Redesigning a minibinder against a Bacteroidota methyltransferase family protein

The target, a methyltransferase family protein or one domain of it: MTLDEARKLIAVPALHAGGPQEWADLGCGPGLFSRALLSLLPDASRIHAVDNRFYDFEEAGIQFIKADFEQDVLPLPALNGIMMANSLHFVNNKLRLLRKLKMQLRPGSIFILVEYDKAWPNPWVPYPLKFSSAGKLFQEAGLGPLEKIAERKSVYSRAKIYSAWCRVG

The starting binder, 81 residues long: VNEAALRVYFAHAREVQRRLAGAPEAELEREYRKAYRAAQRELARLSPYTPLAEEDFVGLVKAYPDKLEDLSALMDAIRTE

Predicted starting complex, target first:
Amino acid sequence: MTLDEARKLIAVPALHAGGPQEWADLGCGPGLFSRALLSLLPDASRIHAVDNRFYDFEEAGIQFIKADFEQDVLPLPALNGIMMANSLHFVNNKLRLLRKLKMQLRPGSIFILVEYDKAWPNPWVPYPLKFSSAGKLFQEAGLGPLEKIAERKSVYSRAKIYSAWCRVG
Amino acid sequence: VNEAALRVYFAHAREVQRRLAGAPEAELEREYRKAYRAAQRELARLSPYTPLAEEDFVGLVKAYPDKLEDLSALMDAIRTE
């Protein structure tokens, strides 16, 4: 997708509120969603873009960190938000991860999620997470009610892509 | 990601592309579906694997025809679709 399409998928009015923010993009890949998110945040905000594969992108406001967000202790400041775009479906024990991540968030922080709205795995979506299941999962993790932002057709699959967010706390 | 299974699927798709370069879309799609079934037969002789749905295979080869030999580039394209 284009940068503008990625922006539309994660646009939440609450992102514009307040001063500079610190965010983590967990499973950032080549950085499209990190760039989209930075463009929606207040000036001087920072993205800590984490992936277990190396990606070389030099961008003002985005720091890349090669790490395993599930296994490693991440060198992150206190966060105003976390984004996981097409990365939570790699995690089998999602509840354990989300409870761990909640401990790194300030009260009132934001969580953004982008996933396929499907129940069937494929070779690169081993643990799919339908929107209805994501809502139950986020509630069980104590993160807050998950609200849908948008839906988008997949370029290859009949499953839709959904984006959703919650305020933590 | 089961890279070995993906390489089997896309090897069959790439053979269709080589053999039928420039063919009408309807003919290409029929041949991609034959390639899918051939890949499934090859994979069935191996250990258990997570299958790729036929419609997703066809959709993927149509969406990213130039990325089928570079699995890393393909996965990067998929995760930012």
């Amino acid at each position: 997708m284009t940068l503008d399409e990625a922006r539309k998928l994660i646009a939440v009015p609450a992102l514009h509120a307040g001063g500079p923010q610190e965010w983590a993009d967990l499973g950032c890949g080549p950085g499209l969603f990190s760039r989209a998110l930075l463009s929606l945040l207040p000036d001087a905000s920072r993205i800590h873009a984490v992936d277990n594969r190396f990606y070389d992108f030099e961008e003002a406001g985005i720091q890349f960190i090669k790490a395993d967000f599930e296994q490693d202790v991440l060198p992150l400041p206190a966060l105003n938000g976390i984004m996981m775009a097409n990365s939570l479906h790699f995690v089998n024990n999602k509840l354990r991860l989300l409870r761990k991540l909640k401990m790194q968030l300030r009260p009132g922080s934001i969580f953004i999620l982008v996933e396929y709205d499907k129940a069937w795995p494929n070779p690169w979506v081993p643990y799919p997470l339908k929107f209805s299941s994501a809502g139950k999962l986020f509630q069980e993790a104590g993160l807050g009610p998950l609200e849908k932002i948008a839906e988008r057709k997949s370029v290859y699959s009949r499953a839709k892509i959904y984006s959703a967010w919650c305020r933590v706390g | 990601v089961n890279e070995a299974a993906l390489r089997v699927y896309f090897a069959h798709a790439r053979e269709v592309q080589r053999r039928l370069a420039g063919a009408p879309e309807a003919e290409l799609e029929r041949e991609y579906r034959k390639a899918y079934r051939a890949a499934q037969r090859e994979l069935a002789r191996l250990s258990p694997y997570t299958p790729l749905a036929e419609e997703d295979f066809v959709g993927l080869v149509k969406a990213y025809p130039d990325k089928l030999e570079d699995l890393s580039a393909l996965m990067d394209a998929i995760r930012t679709e």

The site consists mostly of target loops. Binder helices 1, 3 and 4 gather around target Trp124, and helix 3 also meets target Val155, Tyr156 and Ser157. Helix 4 runs past target Pro30 and Tyr55, leading to the binder's last residue, Glu81. All structures and changes in binding described here are computed, not measured. Each design is made from the best so far, called the reference, and compared with it.

1. What does Y64M+E81H do to the starting design? The result scores far below it. In the binder's loops, Tyr64 originally rests against target Val155, while Glu81 hydrogen-bonds to target Tyr116, Ser154 and the Val155 backbone. Histidine may be a poor substitute for that carboxylate, but the design has no reliable placement to check.

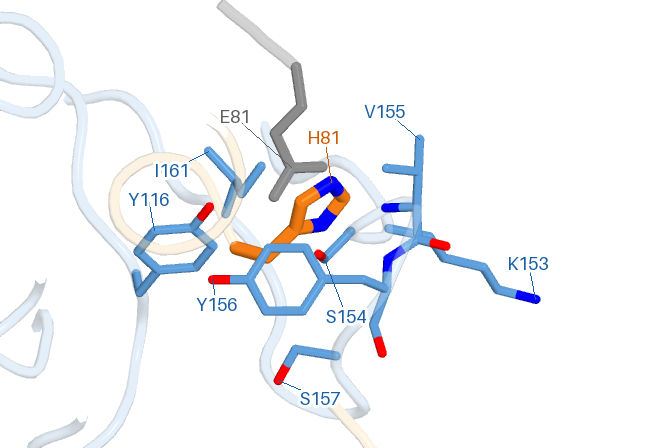
E81H laid onto the earlier pose near target Tyr116 and Ser154, with the old side chain gray, the new one orange and target residues blue. These views use one predicted model apiece and draw its polar contacts as dashes; a bond that most other predictions lack is treated as absent in the text.

2. How does A11S+S72W fare? It scores above the reference and replaces it. Position 11 in binder helix 1 has no steady target contact before or after. In helix 4, Ser72 only grazes target Arg53, whereas Trp72 lies against it, plausibly because a broad aromatic ring suits arginine's flat, charged group. Binder Val1 also gains contact with target Phe90, and binder Asn2 a backbone hydrogen bond with target Pro123. Neither mutation is tested alone.

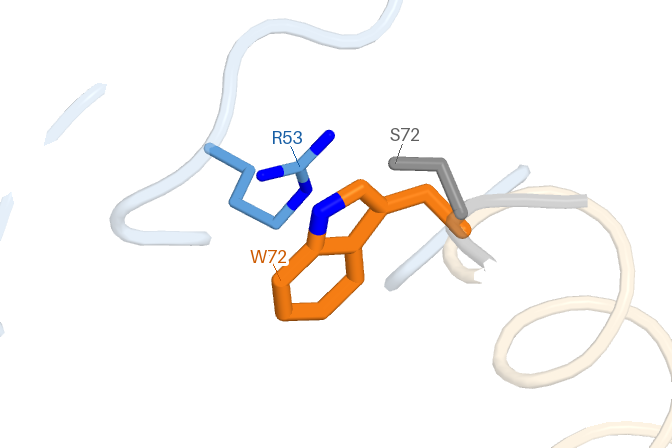
S72W beside target Arg53.

3. Where does D56E+T80Q land? It scores far below the reference. In binder helix 3, Glu56 keeps aspartate's hydrogen bond to target Ser157, adding one to Asn122 and a salt bridge to Lys118. In helix 4, Gln80 still touches target Pro30 and Leu32 but lacks threonine's backbone bond with target Met1. Binder Val1 and Asn2 lose contacts too, so the losses may outweigh the gains.

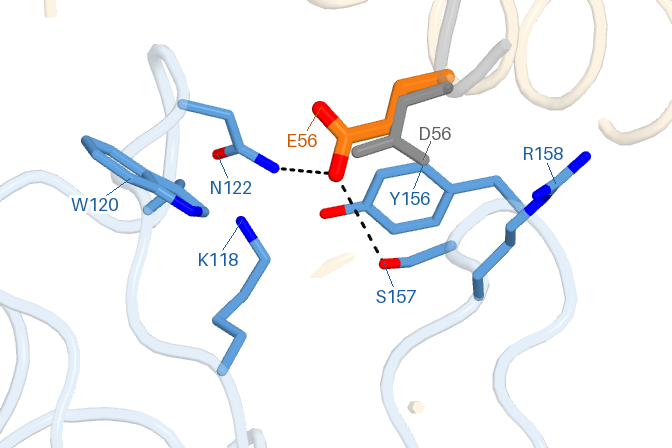
D56E among target Lys118, Asn122 and Ser157.

4. What about V1P+D56S? This design scores far below the reference, and its position on the target is uncertain. Val1, at the binder's tip, normally touches target Phe90 and Trp124. Proline may fit there poorly, or the shorter Ser56 may miss target Tyr156 and Ser157.

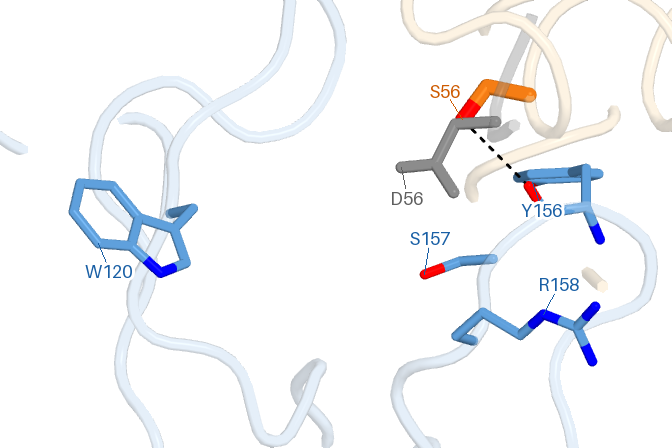
D56S near target Tyr156 and Ser157.

5. What follows from I78F+E81L? The pair scores far below the reference, with no dependable bound arrangement. Ile78 in binder helix 4 fits against target Trp124 and Tyr156, where phenylalanine may be too bulky. Leucine's side chain, meanwhile, cannot make the hydrogen bonds of binder Glu81.

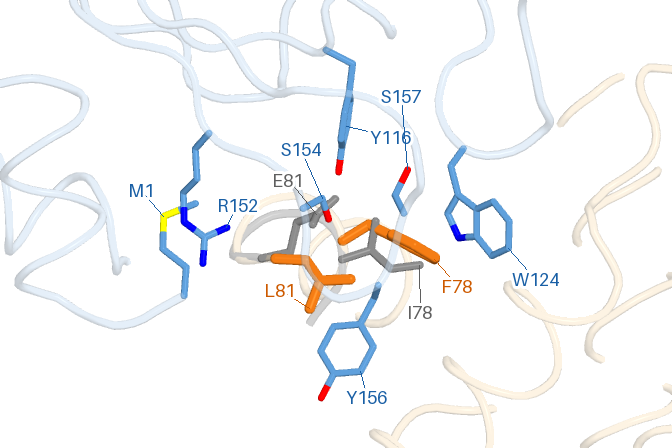
I78F+E81L near target Tyr116, Trp124 and Tyr156.

6. How does L6I+G59I compare? It scores far below the reference. Leu6 in binder helix 1 leans on target Pro123 and Trp124, while Gly59 in helix 3 just brushes target Val155 and Tyr156. Isoleucine branches close to the backbone and could crowd either spot, though no trustworthy complex emerges to show it.

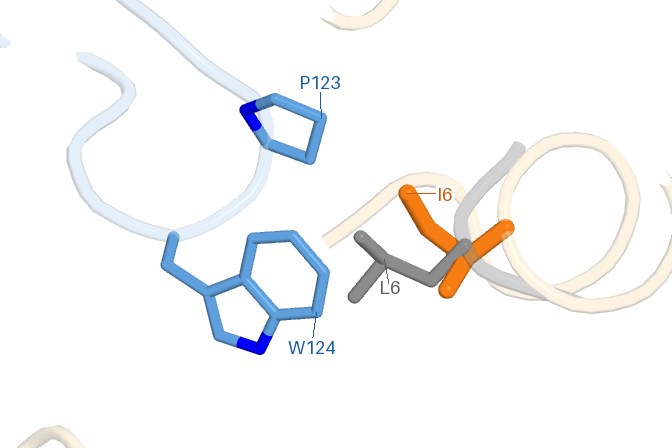
L6I beside target Pro123 and Trp124.

7. What happens with M75V+R79Y? The design scores far below the reference and cannot be placed reliably. In binder helix 4, Met75 contacts target Trp124, and Arg79 forms a salt bridge with target Asp51 and a hydrogen bond to the Gly27 backbone. Valine's shorter reach and tyrosine's lack of charge are both plausible costs.

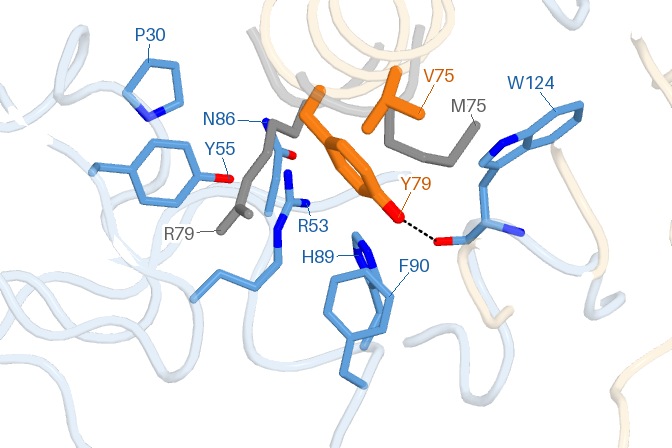
M75V+R79Y near target Pro30, Asn86 and Trp124.

8. And V1G+D56L? It scores far below the reference, leaving the binding geometry unresolved. Glycine removes the side chain that meets target Phe90 and Trp124, and leucine cannot reproduce the hydrogen bond from binder Asp56 to target Ser157. Either loss could matter.

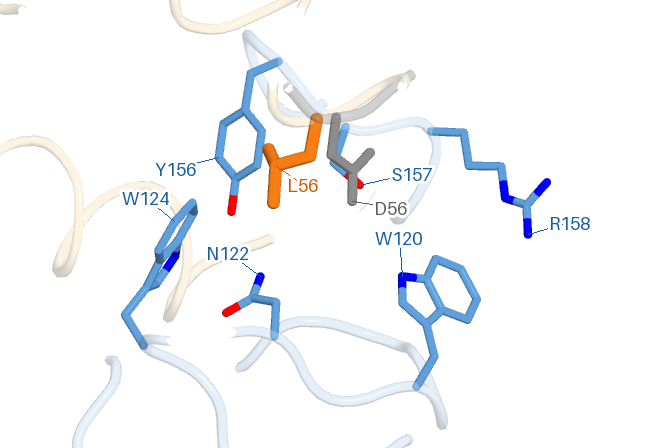
D56L laid onto the earlier pose near target Tyr156 and Ser157.

9. What comes of T50W+D76W? This pair scores far below the reference, without a convincing fit. Binder Thr50 sits in a loop against target Pro121 and Asn122, while Asp76 in helix 4 touches target Pro30 and hydrogen-bonds to Tyr55. Tryptophan may be too large for one or both places.

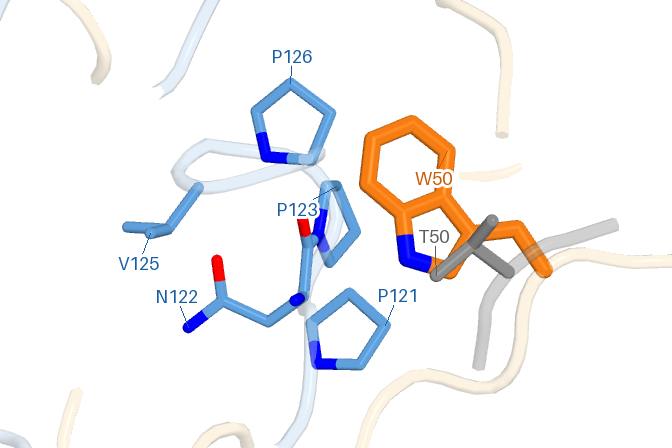
T50W beside target Pro121 and Asn122.

10. How does W72Q+R79Q turn out? It scores below the reference. Binder Gln72 stays against target Arg53 and adds hydrogen bonds to it and Tyr55. Binder Gln79 keeps the bonds to target Gly27 and Asn86 but loses the Asp51 salt bridge and contact with Gly29 and Pro30. The new bonds apparently cannot repay the lost charge, the lost ring, or both.

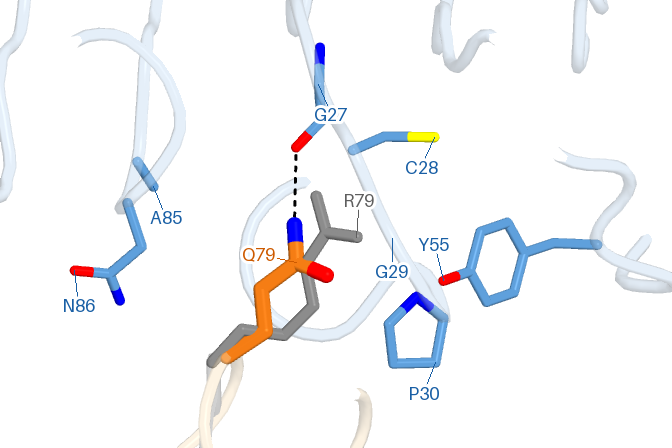
R79Q near target Gly27, Pro30 and Asn86.

11. What is the effect of N2F+M75W? The design scores far below the reference. In the binder's opening loop, Phe2 still touches target Pro123 but loses asparagine's backbone hydrogen bond. Binder Trp75 reaches target Phe90 as well as Trp124, yet binder Val1 loses both and Leu52 leaves Trp124. The larger ring may be displacing its neighbours.

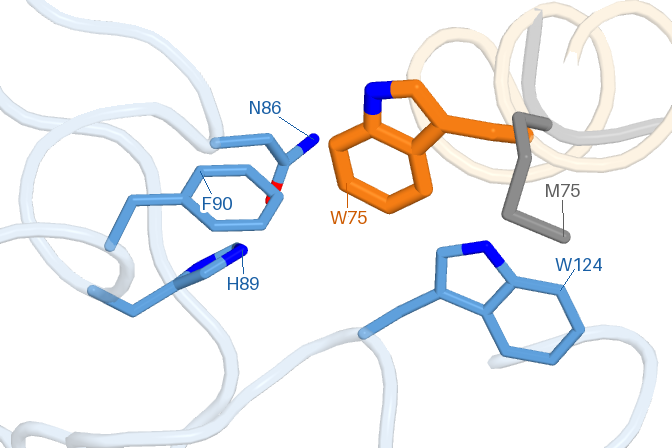
M75W beside target Phe90 and Trp124.

12. Where does A63F+W72L stand? It scores far below the reference, and its pose is doubtful. Ala63 in binder helix 3 lies against target Val155, perhaps with no room for a ring, while Leu72 gives up the aromatic face offered to target Arg53.

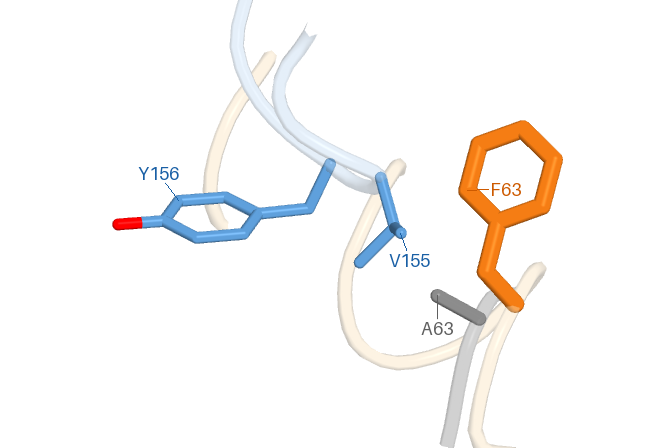
A63F laid onto the earlier pose beside target Val155 and Tyr156.

13. What does R79S+E81V bring? It scores far below the reference and yields no credible complex. The likely cost is removing both the charge that pairs with target Asp51 and the carboxylate that bonds to target Tyr116 and Ser154, though their shares cannot be separated.

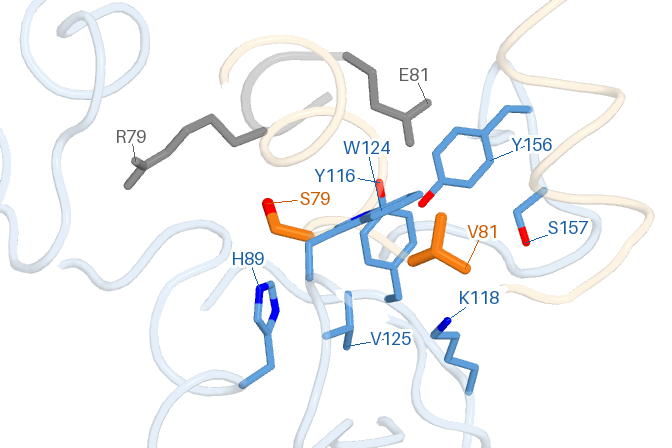
R79S+E81V laid onto the earlier pose near target Tyr116 and Tyr156.

14. How about L52P+I78Q? This design scores far below the reference, with no settled placement. Binder Leu52 in helix 3 and Ile78 both present nonpolar surface to target Trp124. Proline may distort the helix, and glutamine may be too polar beside that ring.

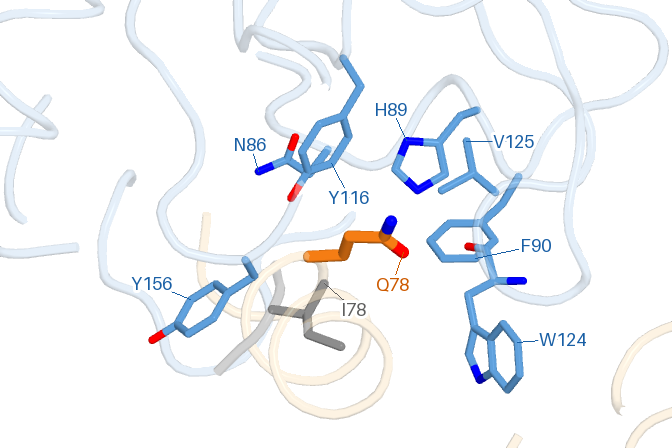
I78Q near target Trp124 and Tyr156.

15. What results from L52E+D56E? It scores above the reference, and both mutations are carried forward. Binder residue 52 trades target Pro123 and Trp124 for Trp120. The longer Glu56 keeps target Tyr156 and Ser157 while adding a salt bridge to Lys118 and hydrogen bonds to Trp120 and Asn122. Binder Tyr9 now meets target Pro123, and binder Phe10 and Phe57 meet target Trp124, as binder Asn2 and Val1 leave those spots. Because D56E also appears in design 3, its value seems to depend on the accompanying mutation.

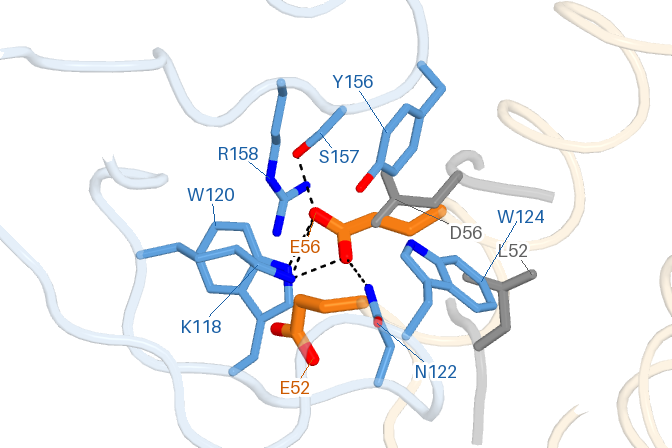
L52E+D56E among target Lys118, Trp120, Asn122 and Ser157.

16. How does F10V+I78W perform? It scores far below the reference and cannot be positioned with confidence. Phe10 in binder helix 1 and Ile78 both border target Trp124. Shrinking one may leave a gap, while enlarging the other may cause a clash.

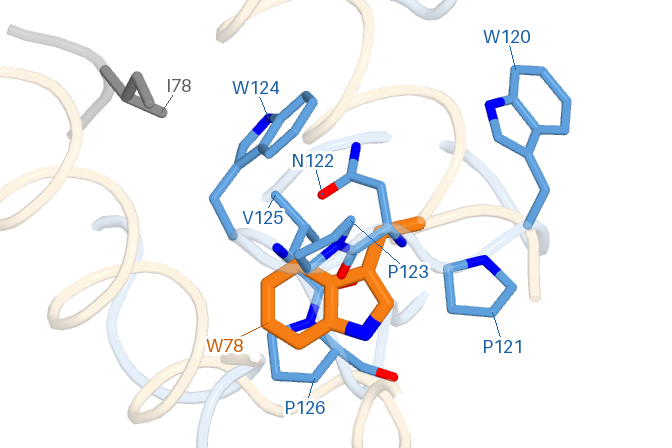
I78W laid onto the earlier pose near target Pro123 and Trp124.

17. What happens with E56L+T80I? The pair scores far below the reference, with an uncertain binding mode. Leucine cannot sustain Glu56's polar links to target Lys118, Trp120, Asn122 and Ser157. Isoleucine may also disturb the fit of binder residue 80 against target Met1, Pro30 and Leu32.

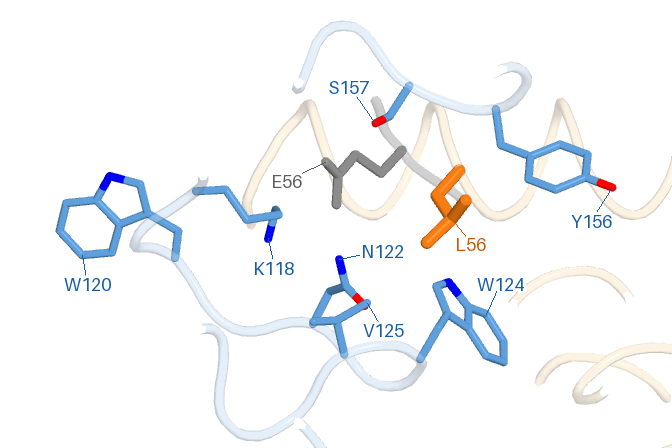
E56L near target Lys118, Trp120 and Asn122.

The best overall is design 15, which carries A11S+L52E+D56E+S72W, scores far above the start and has a confidently predicted interface.

Its sequence: VNEAALRVYFSHAREVQRRLAGAPEAELEREYRKAYRAAQRELARLSPYTPEAEEEFVGLVKAYPDKLEDLWALMDAIRTE

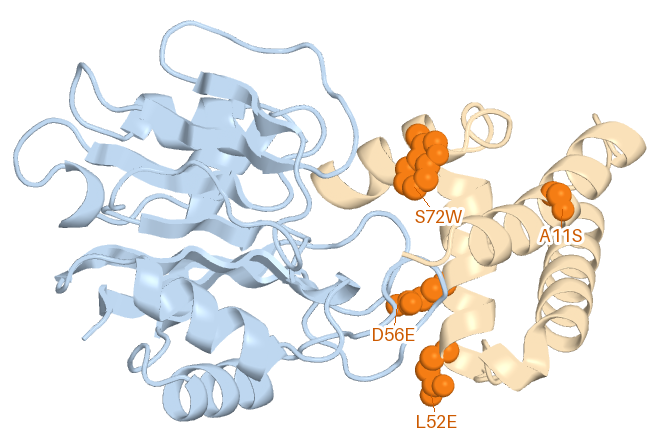
The final complex, with the target pale blue, the binder pale orange and side chains that differ from the start as orange spheres.

The predictions favor a close nonpolar fit around target Pro123 and Trp124, supplied by binder Leu6, Tyr9, Phe10, Phe57, Leu60, Met75 and Ile78. Around it, they favor charged binder side chains with specific partners: Glu56 for target Lys118 and nearby hydrogen-bonding groups, Arg79 for target Asp51, and Glu81 for target Tyr116 and Ser154. Binder Glu52 beside target Trp120, an aromatic residue 72 against target Arg53, and the original Asp76 and Thr80 by target Pro30 complete the preferred pattern.

Predicted binding suffers in designs that strip the charges at binder positions 56, 79 or 81, add bulk at 50, 59, 63, 75, 76 or 78, or replace Thr80. Since all the mutations come in pairs, these preferences are inferences about each position.